Engineer: The target is the TOMM leader peptide-binding protein from Rhizocola hellebori.

Target sequence: MLSAGPFGHRVASLLSPRPAVAPEFPDAAFDDVAVVVAALWRPSPALTQRIDDLAWALGKPWLLIEFDHPVVRVGPFLAPPEGPCISCYRARQSQFDENHETTSAICAAFDADPARGSAAFLPHHARIAAGLAELALSGQVAGQVLTADLLAGSIRTDQVLACHGCPRCGQSDELTRVSAGLHTLFRSFAAKADADVH

Starting minibinder: GPSLEEIFEEFVRALREFIALVENGEDTSTVEFKNPEVAEPIRKFLEQLTLKELLMALEIVTTQDFEVTSGGRTYILKPQ

The predicted pose of the binder on its target:
Amino acid sequence: MLSAGPFGHRVASLLSPRPAVAPEFPDAAFDDVAVVVAALWRPSPALTQRIDDLAWALGKPWLLIEFDHPVVRVGPFLAPPEGPCISCYRARQSQFDENHETTSAICAAFDADPARGSAAFLPHHARIAAGLAELALSGQVAGQVLTADLLAGSIRTDQVLACHGCPRCGQSDELTRVSAGLHTLFRSFAAKADADVH
Amino acid sequence: GPSLEEIFEEFVRALREFIALVENGEDTSTVEFKNPEVAEPIRKFLEQLTLKELLMALEIVTTQDFEVTSGGRTYILKPQ
């Protein structure tokens, strides 16, 4: 297990008696585990990309846990060689983020300063994250994200899918079959429309 | 009959409704169609898909042009 910051360390201690690995040595988090868990106290694009690159090279599934006030995100669960990958997750996030340029700048600032992050969390925030992580680890559903909104007091489940054009995972058999089915369906509609004109 | 563009718009609306209902564990039989001649083919296609596959279909039709070739013609359907 890998952990970063006070939130990450608390979550790691709740999930495993094993010492967590520091973010500077993410390859050590893959030693003698079936599933890698990374518990992080802030959004960490560069680190999560490095972890995912290792996961894909080693064929090992991993779970991201991120504190991003006012939410705790547990997921995506990523299961190479099945998509999505972390790049698909980030692309999906930016796709629905009205402030994605500001979010990208904040994330770059976090990447530039490893000591920066949220120091303020309540102990029950870590317990919520650990509980959702136990659920995610028992289900092992690729692309599943469990989000706790700490202000609204709500929990939702989302599914992140591989992006169509992703060079790593956009070639999945499922995506290919869905795309082919869509084209077959709409070719039949186009043929009918063409016949009606003539 | 409806244009290919009208059928595509209706497909994406129905797709979004299917996703919402399936996410809530609700019956998709309540989804209505404006154009009865395309209703059964669209419904049969969507009913065969898991939630994961429904979301894949949504990504395909919302993020880039969707090209359809029939009878030597290429139709380009804009992202919805």
């Amino acid at each position: 297990m890998l952990s970063a910051g006070p939130f990450g360390h608390r979550v790691a201690s709740l999930l495993s008696p094993r010492p967590a690995v520091a973010p500077e040595f993410p390859d050590a988090a893959f030693d003698d585990v079936a599933v890698v868990v990374a518990a992080l106290w802030r959004p960490s694009p560069a680190l999560t990309q490095r972890i995912d690159d290792l996961a894909w090279a080693l064929g090992k599934p991993w779970l991201l846990i991120e504190f991003d006030h006012p939410v705790v995100r547990v997921g995506p669960f990523l299961a190479p060689p099945e998509g999505p990958c972390i790049s698909c997750y980030r692309a999906r996030q930016s796709q629905f983020d009205e402030n994605h340029e500001t979010t990208s700048a904040i994330c770059a600032a976090f990447d530039a300063d490893p000591a920066r992050g949220s120091a303020a969390f309540l102990p029950h925030h870590a317990r919520i994250a650990a509980g959702l992580a136990e659920l995610a680890l028992s289900g092992q559903v690729a692309g599943q994200v469990l989000t706790a909104d700490l202000l609204a007091g709500s929990i939702r489940t989302d599914q992140v899918l591989a992006c169509h054009g992703c060079p790593r995972c956009g070639q999945s058999d499922e995506l290919t079959r869905v795309s082919a089915g869509l084209h077959t369906l709409f070719r039949s509609f186009a043929a009918k429309a063409d016949a009606d004109v003539h | 009959g409806p244009s290919l563009e009208e059928i595509f718009e209706e497909f994406v609306r129905a797709l979004r409704e299917f996703i919402a209902l399936v996410e809530n564990g609700e019956d998709t039989s309540t989804v209505e169609f404006k154009n009865p001649e395309v209703a059964e083919p669209i419904r049969k296609f969507l009913e065969q898909l898991t939630l994961k596959e429904l979301l894949m279909a949504l990504e395909i039709v919302t993020t880039q042009d969707f090209e359809v070739t029939s009878g030597g013609r290429t139709y380009i359907l804009k992202p919805q």

How does this design sit?

Analyst: All structures and binding changes here are computed predictions, not observations. The binder has 80 residues, so every higher residue number belongs to the target. It grips a helical stretch from target Glu174 to Asp194. Binder Leu4, Ile7, Phe8 and Phe11 in helix 1, Val38 in a loop, and Pro41, Ile42 and Phe45 in helix 2 cover a hydrophobic face around target Leu182, Leu185, Phe186 and Phe189. Helix 3 meets the Glu174 end, while two strands run from His183 toward Asp194.

Engineer: The first candidate has L4F and E67L. Leu4 touches target Phe189 and Ala190, and the backbone of Glu67 in strand 1 hydrogen-bonds to His183. What happens?

Analyst: It ranks worse, so the start remains the parent sequence, the best design so far. Phe4 adds contact with target Phe186 and Leu67 keeps the backbone bond, which leaves the decline unexplained.

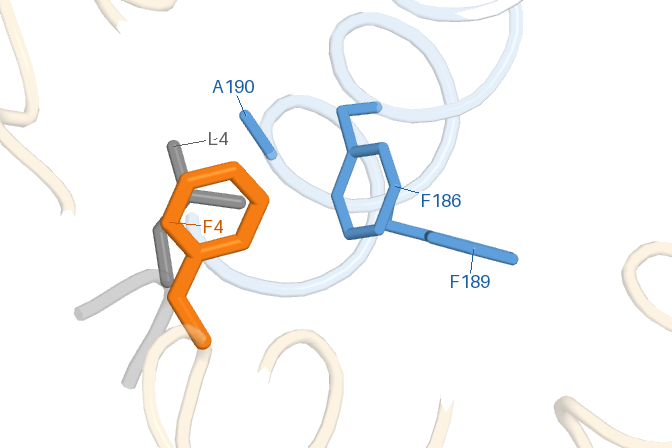
L4F is shown near target Phe186, Phe189 and Ala190, with the old side chain gray, the new one orange and target residues blue. Throughout, dashed lines are the polar contacts of just the one model drawn; the text goes by what most predictions agree on, which may be fewer bonds.

Engineer: What about L4A, F11N, F45L and E67K? Both phenylalanines lie against target Leu182 and Leu185.

Analyst: Computed binding goes down sharply, and the binder cannot be placed reliably. Thinning the hydrophobic face may be responsible, though no substitution is isolated.

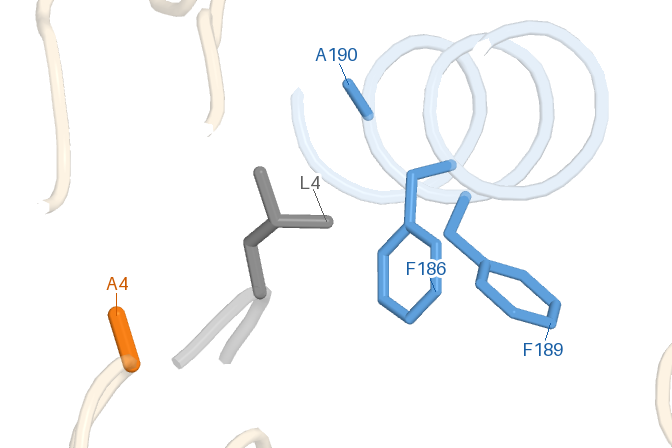
L4A is overlaid on the parent pose beside target Phe186, Phe189 and Ala190.

Engineer: And E59W with T69V? Glu59 in helix 3 has no consistent target contact, and Thr69 in strand 1 grazes Arg187.

Analyst: It ranks about the same and is not kept. Neither new side chain engages the target any further, which probably explains it.

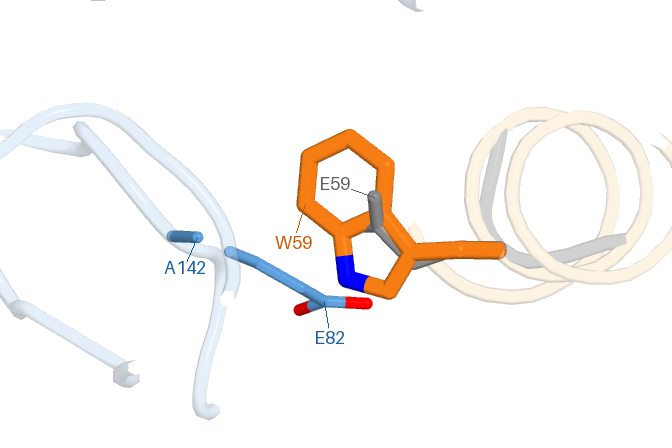
E59W is shown with target Glu82 and Ala142, the old binder overlaid on the new pose.

Engineer: K44Y and E47L replace helix 2 residues that make no lasting contact with the target. How do they fare?

Analyst: Predicted affinity is higher, and both enter the parent sequence. Tyr44 rests against target Phe96, Asp158, Gln159 and Val160, while Leu47 touches Phe96 and hydrogen-bonds through its backbone to Gln95. Binder Glu40 gains a salt bridge to Arg156, and Gln48 bonds to Arg92 and touches Leu161. Exchanging charges for aromatic and aliphatic surface plausibly lets helix 2 settle onto this second patch.

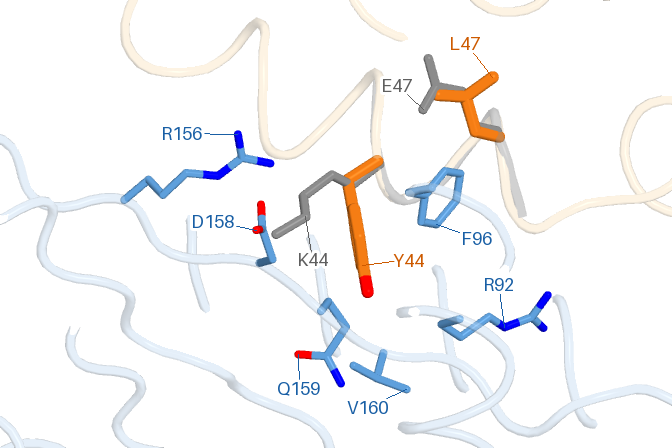
K44Y and E47L appear near target Arg92, Phe96, Asp158, Gln159 and Val160, the old binder overlaid on the new pose.

Engineer: Then Q48F and I60V? Gln48 hydrogen-bonds to target Arg92 and the backbones of Gln159 and Leu161. Ile60 in helix 3 touches Leu175, Ser179 and Leu182.

Analyst: The pair ranks far lower, with no dependable binding arrangement. Phenylalanine cannot supply glutamine's side-chain hydrogen bonds, a likely cost, although the smaller Val60 may contribute.

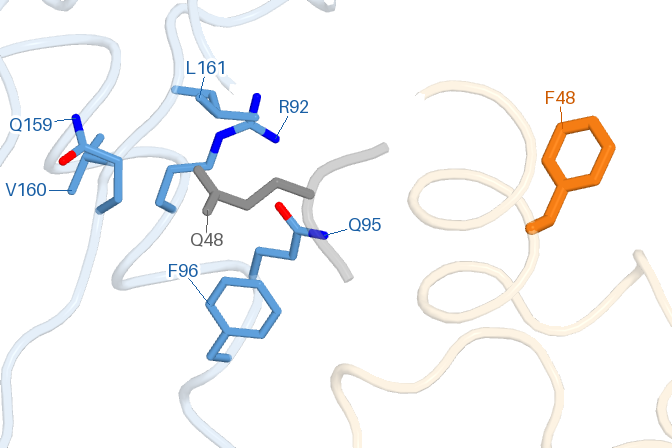
Q48F is overlaid on the parent pose among target Arg92, Phe96, Gln159 and Leu161.

Engineer: What do F8M and F11S do? Both rings meet target Phe186, and Phe11 also reaches Leu182 and Leu185.

Analyst: They are expected to hurt greatly, and the binder's placement becomes uncertain. A small, polar serine and a flexible methionine probably cover this nonpolar surface poorly.

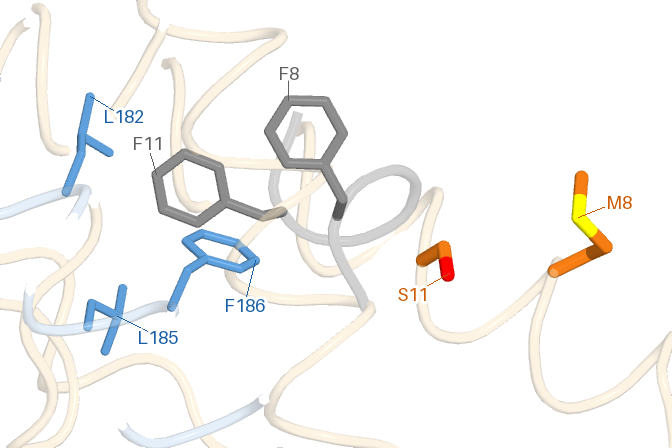
F11S and F8M are overlaid on the parent pose by target Leu182, Leu185 and Phe186.

Engineer: Consider F8W, F45V, L47F and Q48R. Phe8 touches target Phe186, Phe45 spans Leu161, Gly181, Leu182 and Leu185, and Leu47 and Gln48 meet Phe96.

Analyst: Predicted affinity is much lower. Trp8 still meets Phe186, but Val45 reaches only Leu185, Phe47 loses steady contact, and Arg48 touches Phe96 without glutamine's hydrogen bonds. Binder Glu40 and Tyr44 also lose contacts, suggesting that helix 2 loosens from the second patch.

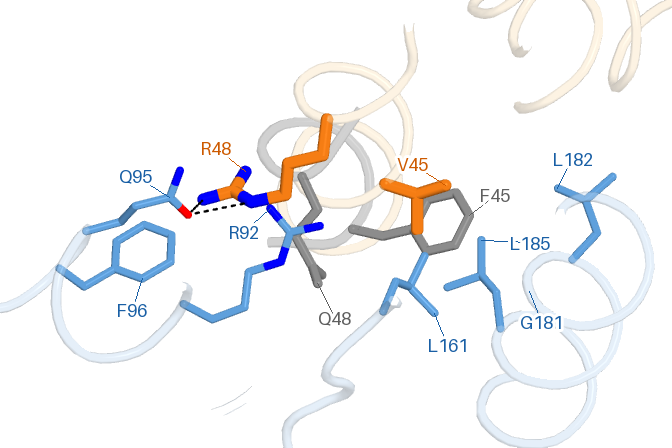
Q48R and F45V are shown with target Arg92, Phe96, Leu161, Leu182 and Leu185.

Engineer: Suppose Q48F comes with V38L, where the loop valine touches target Phe189?

Analyst: This ranks far worse and yields no trustworthy pose. Two poor candidates now share Q48F, strengthening the suspicion that glutamine's hydrogen bonds matter, without clearing Leu38.

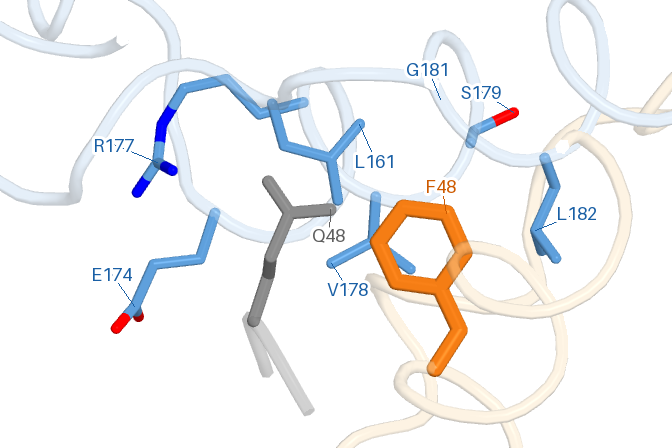
Q48F is overlaid on the parent pose with target Leu161, Glu174, Arg177, Val178 and Leu182.

Engineer: How about P41F, E53Q, S70Q and Y75F? Pro41 touches target Phe189, Glu53 in helix 3 forms a salt bridge with Arg177, and strand residues Ser70 and Tyr75 meet Ala190. Tyr75 also bonds to Asp194.

Analyst: Computed binding goes down. Phe41 adds target Arg156 and Gln70 adds Ala191, but Gln53 trades the salt bridge for a hydrogen bond to Glu174, and Phe75 loses the Asp194 bond. Binder Gln48 also loses a bond to Arg92. These polar losses may outweigh the added packing.

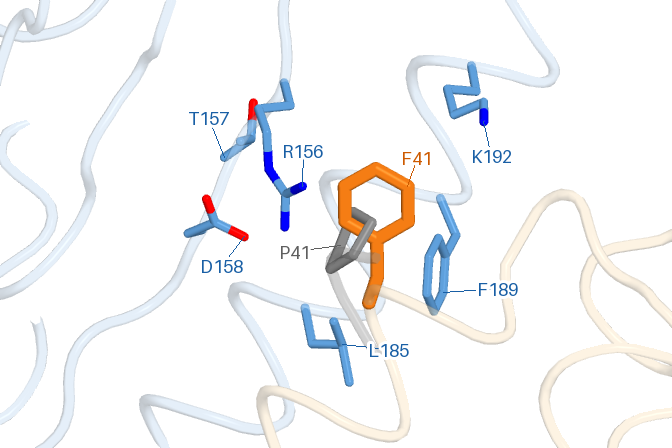
P41F is shown near target Arg156, Thr157, Asp158 and Phe189.

Engineer: And L4I with F45H? Leu4 sits on target Phe189 and Ala190, and Phe45 lies between Leu161 and the target helix.

Analyst: The candidate ranks lower. Ile4 exchanges Phe189 for Phe186, and His45 loses Leu182. Burying a polar ring among leucines could be costly, but the shift at position 4 could matter too.

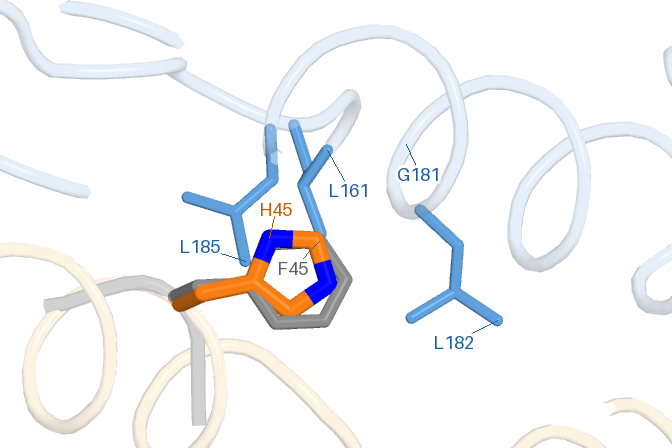
F45H is shown among target Leu161, Gly181, Leu182 and Leu185.

Engineer: What if that phenylalanine changes by F45I, alongside V38T at the contact with target Phe189?

Analyst: Computed binding drops steeply, leaving no reliable pose to interpret. Threonine adds polarity beside an aromatic ring, and beta-branched isoleucine may fit helix 2 awkwardly, but both explanations are tentative.

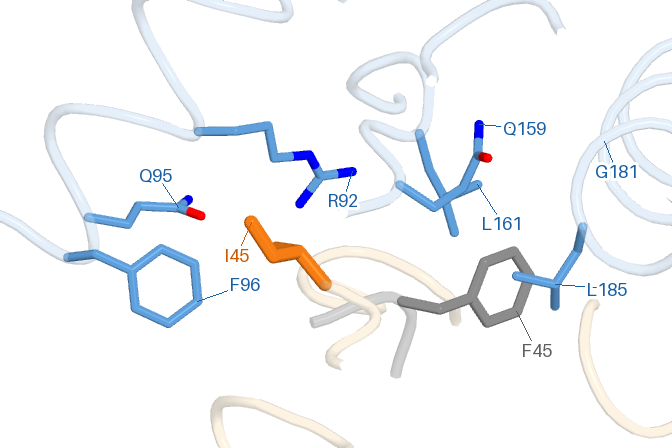
F45I is shown with target Arg92, Phe96, Gln159, Leu161 and Leu185.

Engineer: Take I7T, P41S, I60L and V61L. Ile7 touches target Phe186 and Phe189, and Pro41 touches Phe189. In helix 3, Ile60 meets Leu175, Ser179 and Leu182, while Val61 only brushes Leu182.

Analyst: This ranks better and becomes the parent sequence. Ser41 hydrogen-bonds to target Asp158 and the Thr157 backbone, and both it and Thr7 keep Phe189. Leu61 takes up Leu182 as Leu60 releases it, and binder Thr50 and Glu53 gain His164. The new hydroxyl at 41 and longer reach at 61 are plausible contributors, though the credit belongs to the group.

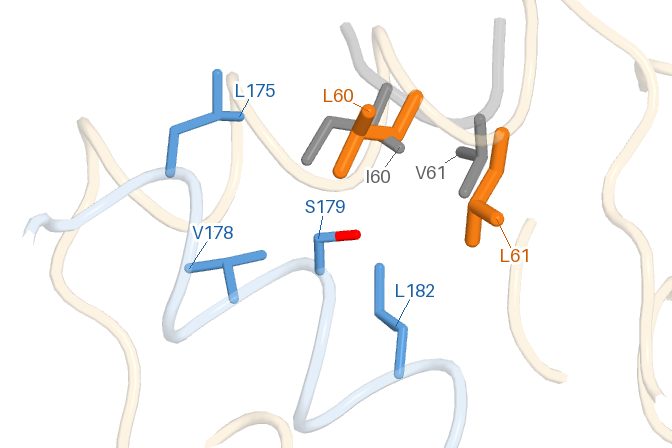
I60L and V61L are shown beside target Leu175, Val178, Ser179 and Leu182.

Engineer: What follows from V38I and E53K? Val38 touches target Phe189, and Glu53 pairs with Arg177 and His164, though it lies near the negative Glu174.

Analyst: They are expected to hurt substantially. Ile38 keeps Phe189, but Lys53 loses the salt bridge and the His164 bond and puts positive charge beside Arg177. Complementing Arg177 seems more valuable than relieving repulsion from Glu174.

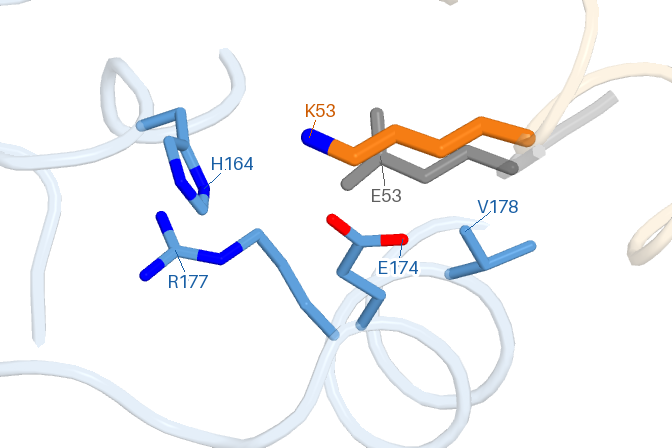
E53K is shown with target His164, Glu174, Arg177 and Val178.

Engineer: And the neutral E53Q with F11L, where the ring covers target Leu182, Leu185 and Phe186?

Analyst: Predicted affinity is far lower. Leu11 retains only Phe186, and Gln53 only Val178. Reduced hydrophobic coverage and the missing charge pair probably both count.

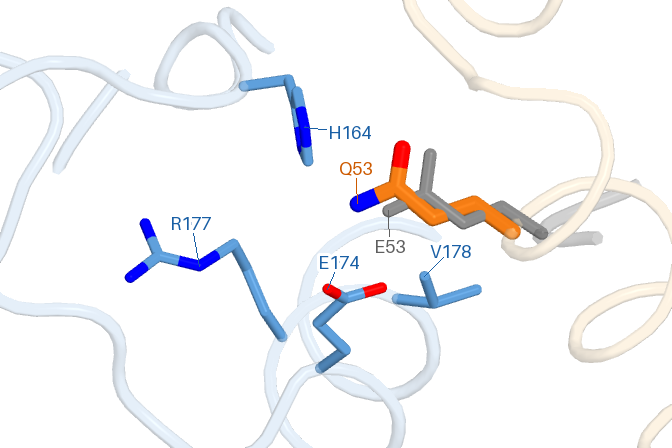
E53Q is shown with target His164, Glu174, Arg177 and Val178.

Engineer: How do S3W, L4I, T7L and Y44F compare? Loop residue Ser3 skims target Ala193, Leu4 and Thr7 meet Phe189, and Tyr44 lies on the Phe96 patch.

Analyst: Computed binding is essentially unchanged, so the parent sequence stays. Trp3 rests on Phe189 and Ala193, and Ile4 and Leu7 preserve their contacts. Phe44 keeps the patch except Gln159, while binder contacts with His164 disappear. Gains and losses may cancel.

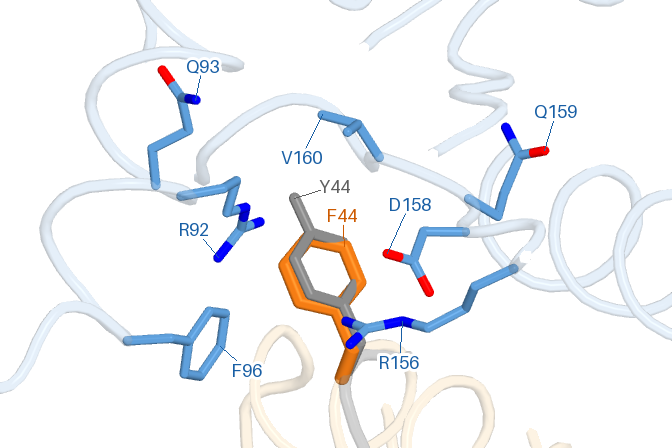
Y44F is shown near target Phe96, Asp158, Gln159 and Val160.

Engineer: What about F45A and L55K? Phe45 now touches target Gln159, Leu161, Gly181, Leu182 and Leu185, while Leu55 in helix 3 has no regular target partner.

Analyst: Computed binding goes up, and both join the parent sequence. Ala45 touches only Leu185, and Lys55 stays off the interface. Binder Leu49 gains Leu161, Met56 gains Val178, and Gln48 regains its backbone bond to Arg92, although contacts with Val160 and His164 are lost. The contacts alone do not explain the gain. Small, helix-favoring alanine may let its neighbors settle, or lysine may suit position 55 better.

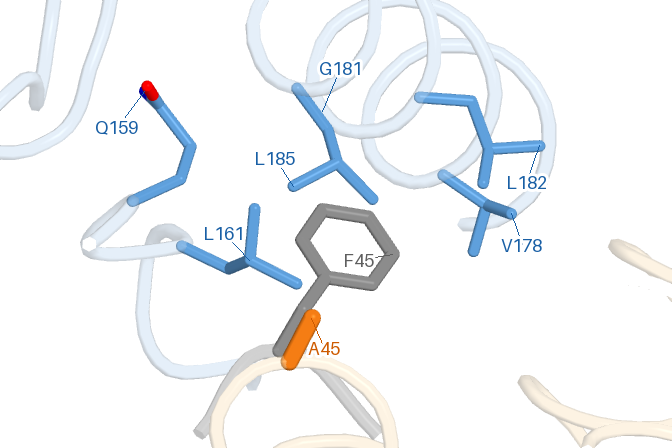
F45A is shown among target Gln159, Leu161, Gly181, Leu182 and Leu185.

Engineer: And Q48W with S70E? Gln48 bonds to target Arg92, Gln159 and Leu161, while Ser70 has only glancing contact around Ala190.

Analyst: It ranks much worse. Glu70 meets Arg187, Ala190 and Ala191, but Trp48 lies against Ala91, Arg92 and Cys163 without the hydrogen bonds. Binder Leu47 and Leu49 also lose contacts, suggesting that the bulky ring disrupts this patch.

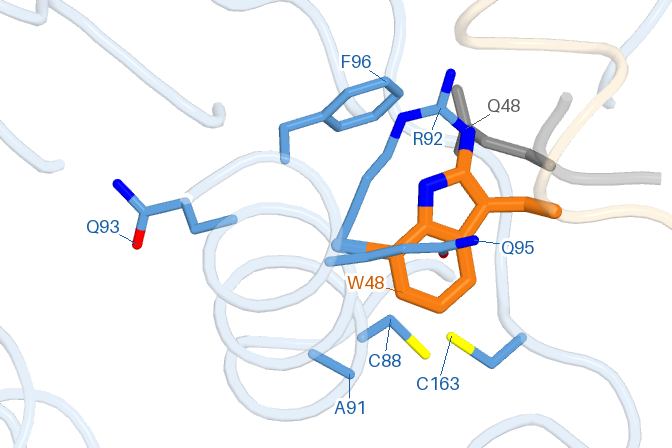
Q48W is shown near target Ala91, Arg92, Gln95, Phe96 and Cys163.

Engineer: Which design comes out best overall?

Analyst: The one carrying I7T, P41S, K44Y, F45A, E47L, L55K, I60L and V61L. It ranks far better than the start, and its interface is predicted with confidence.

Final sequence: GPSLEETFEEFVRALREFIALVENGEDTSTVEFKNPEVAESIRYALLQLTLKELKMALELLTTQDFEVTSGGRTYILKPQ

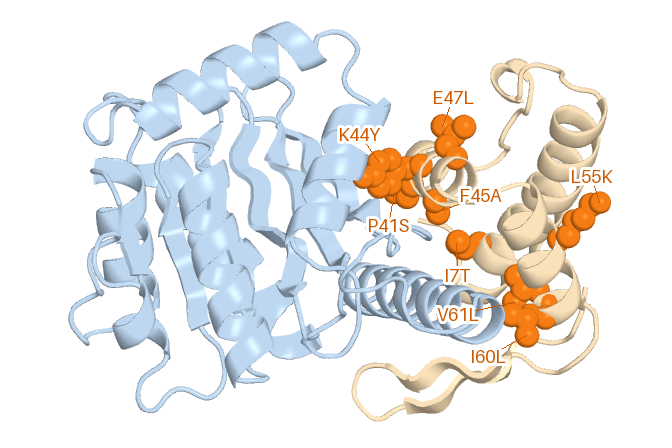
The final complex shows the target in pale blue and the binder in pale orange, with side chains that differ from the start as orange spheres.

Engineer: What does this target want from a binder?

Analyst: The predictions favor covering two patches, though substitutions always come in groups, so individual roles are inferred. Along target Leu182, Leu185, Phe186 and Phe189, they favor aromatic binder residues at 8, 11 and 66, supported by aliphatic ones such as Leu4, Val38, Ile42, Leu60 and Leu61. Nearby, binder Lys52 and Glu53 complement target Glu174 and Arg177.

On the second patch, around target Phe96 and Arg156 to Leu161, they favor an acid at 40, a small hydrogen-bonding residue at 41, an aromatic ring at 44, leucine at 47 and especially glutamine at 48, whose amide reaches the target backbone. Position 45 needs no large ring, as alanine serves in the best design.

The predictions argue against aromatics or arginine at 48, smaller residues at 11 and removing the negative charge at 53. Replacing Val38 also calls for caution, since every candidate that does so ranks far lower.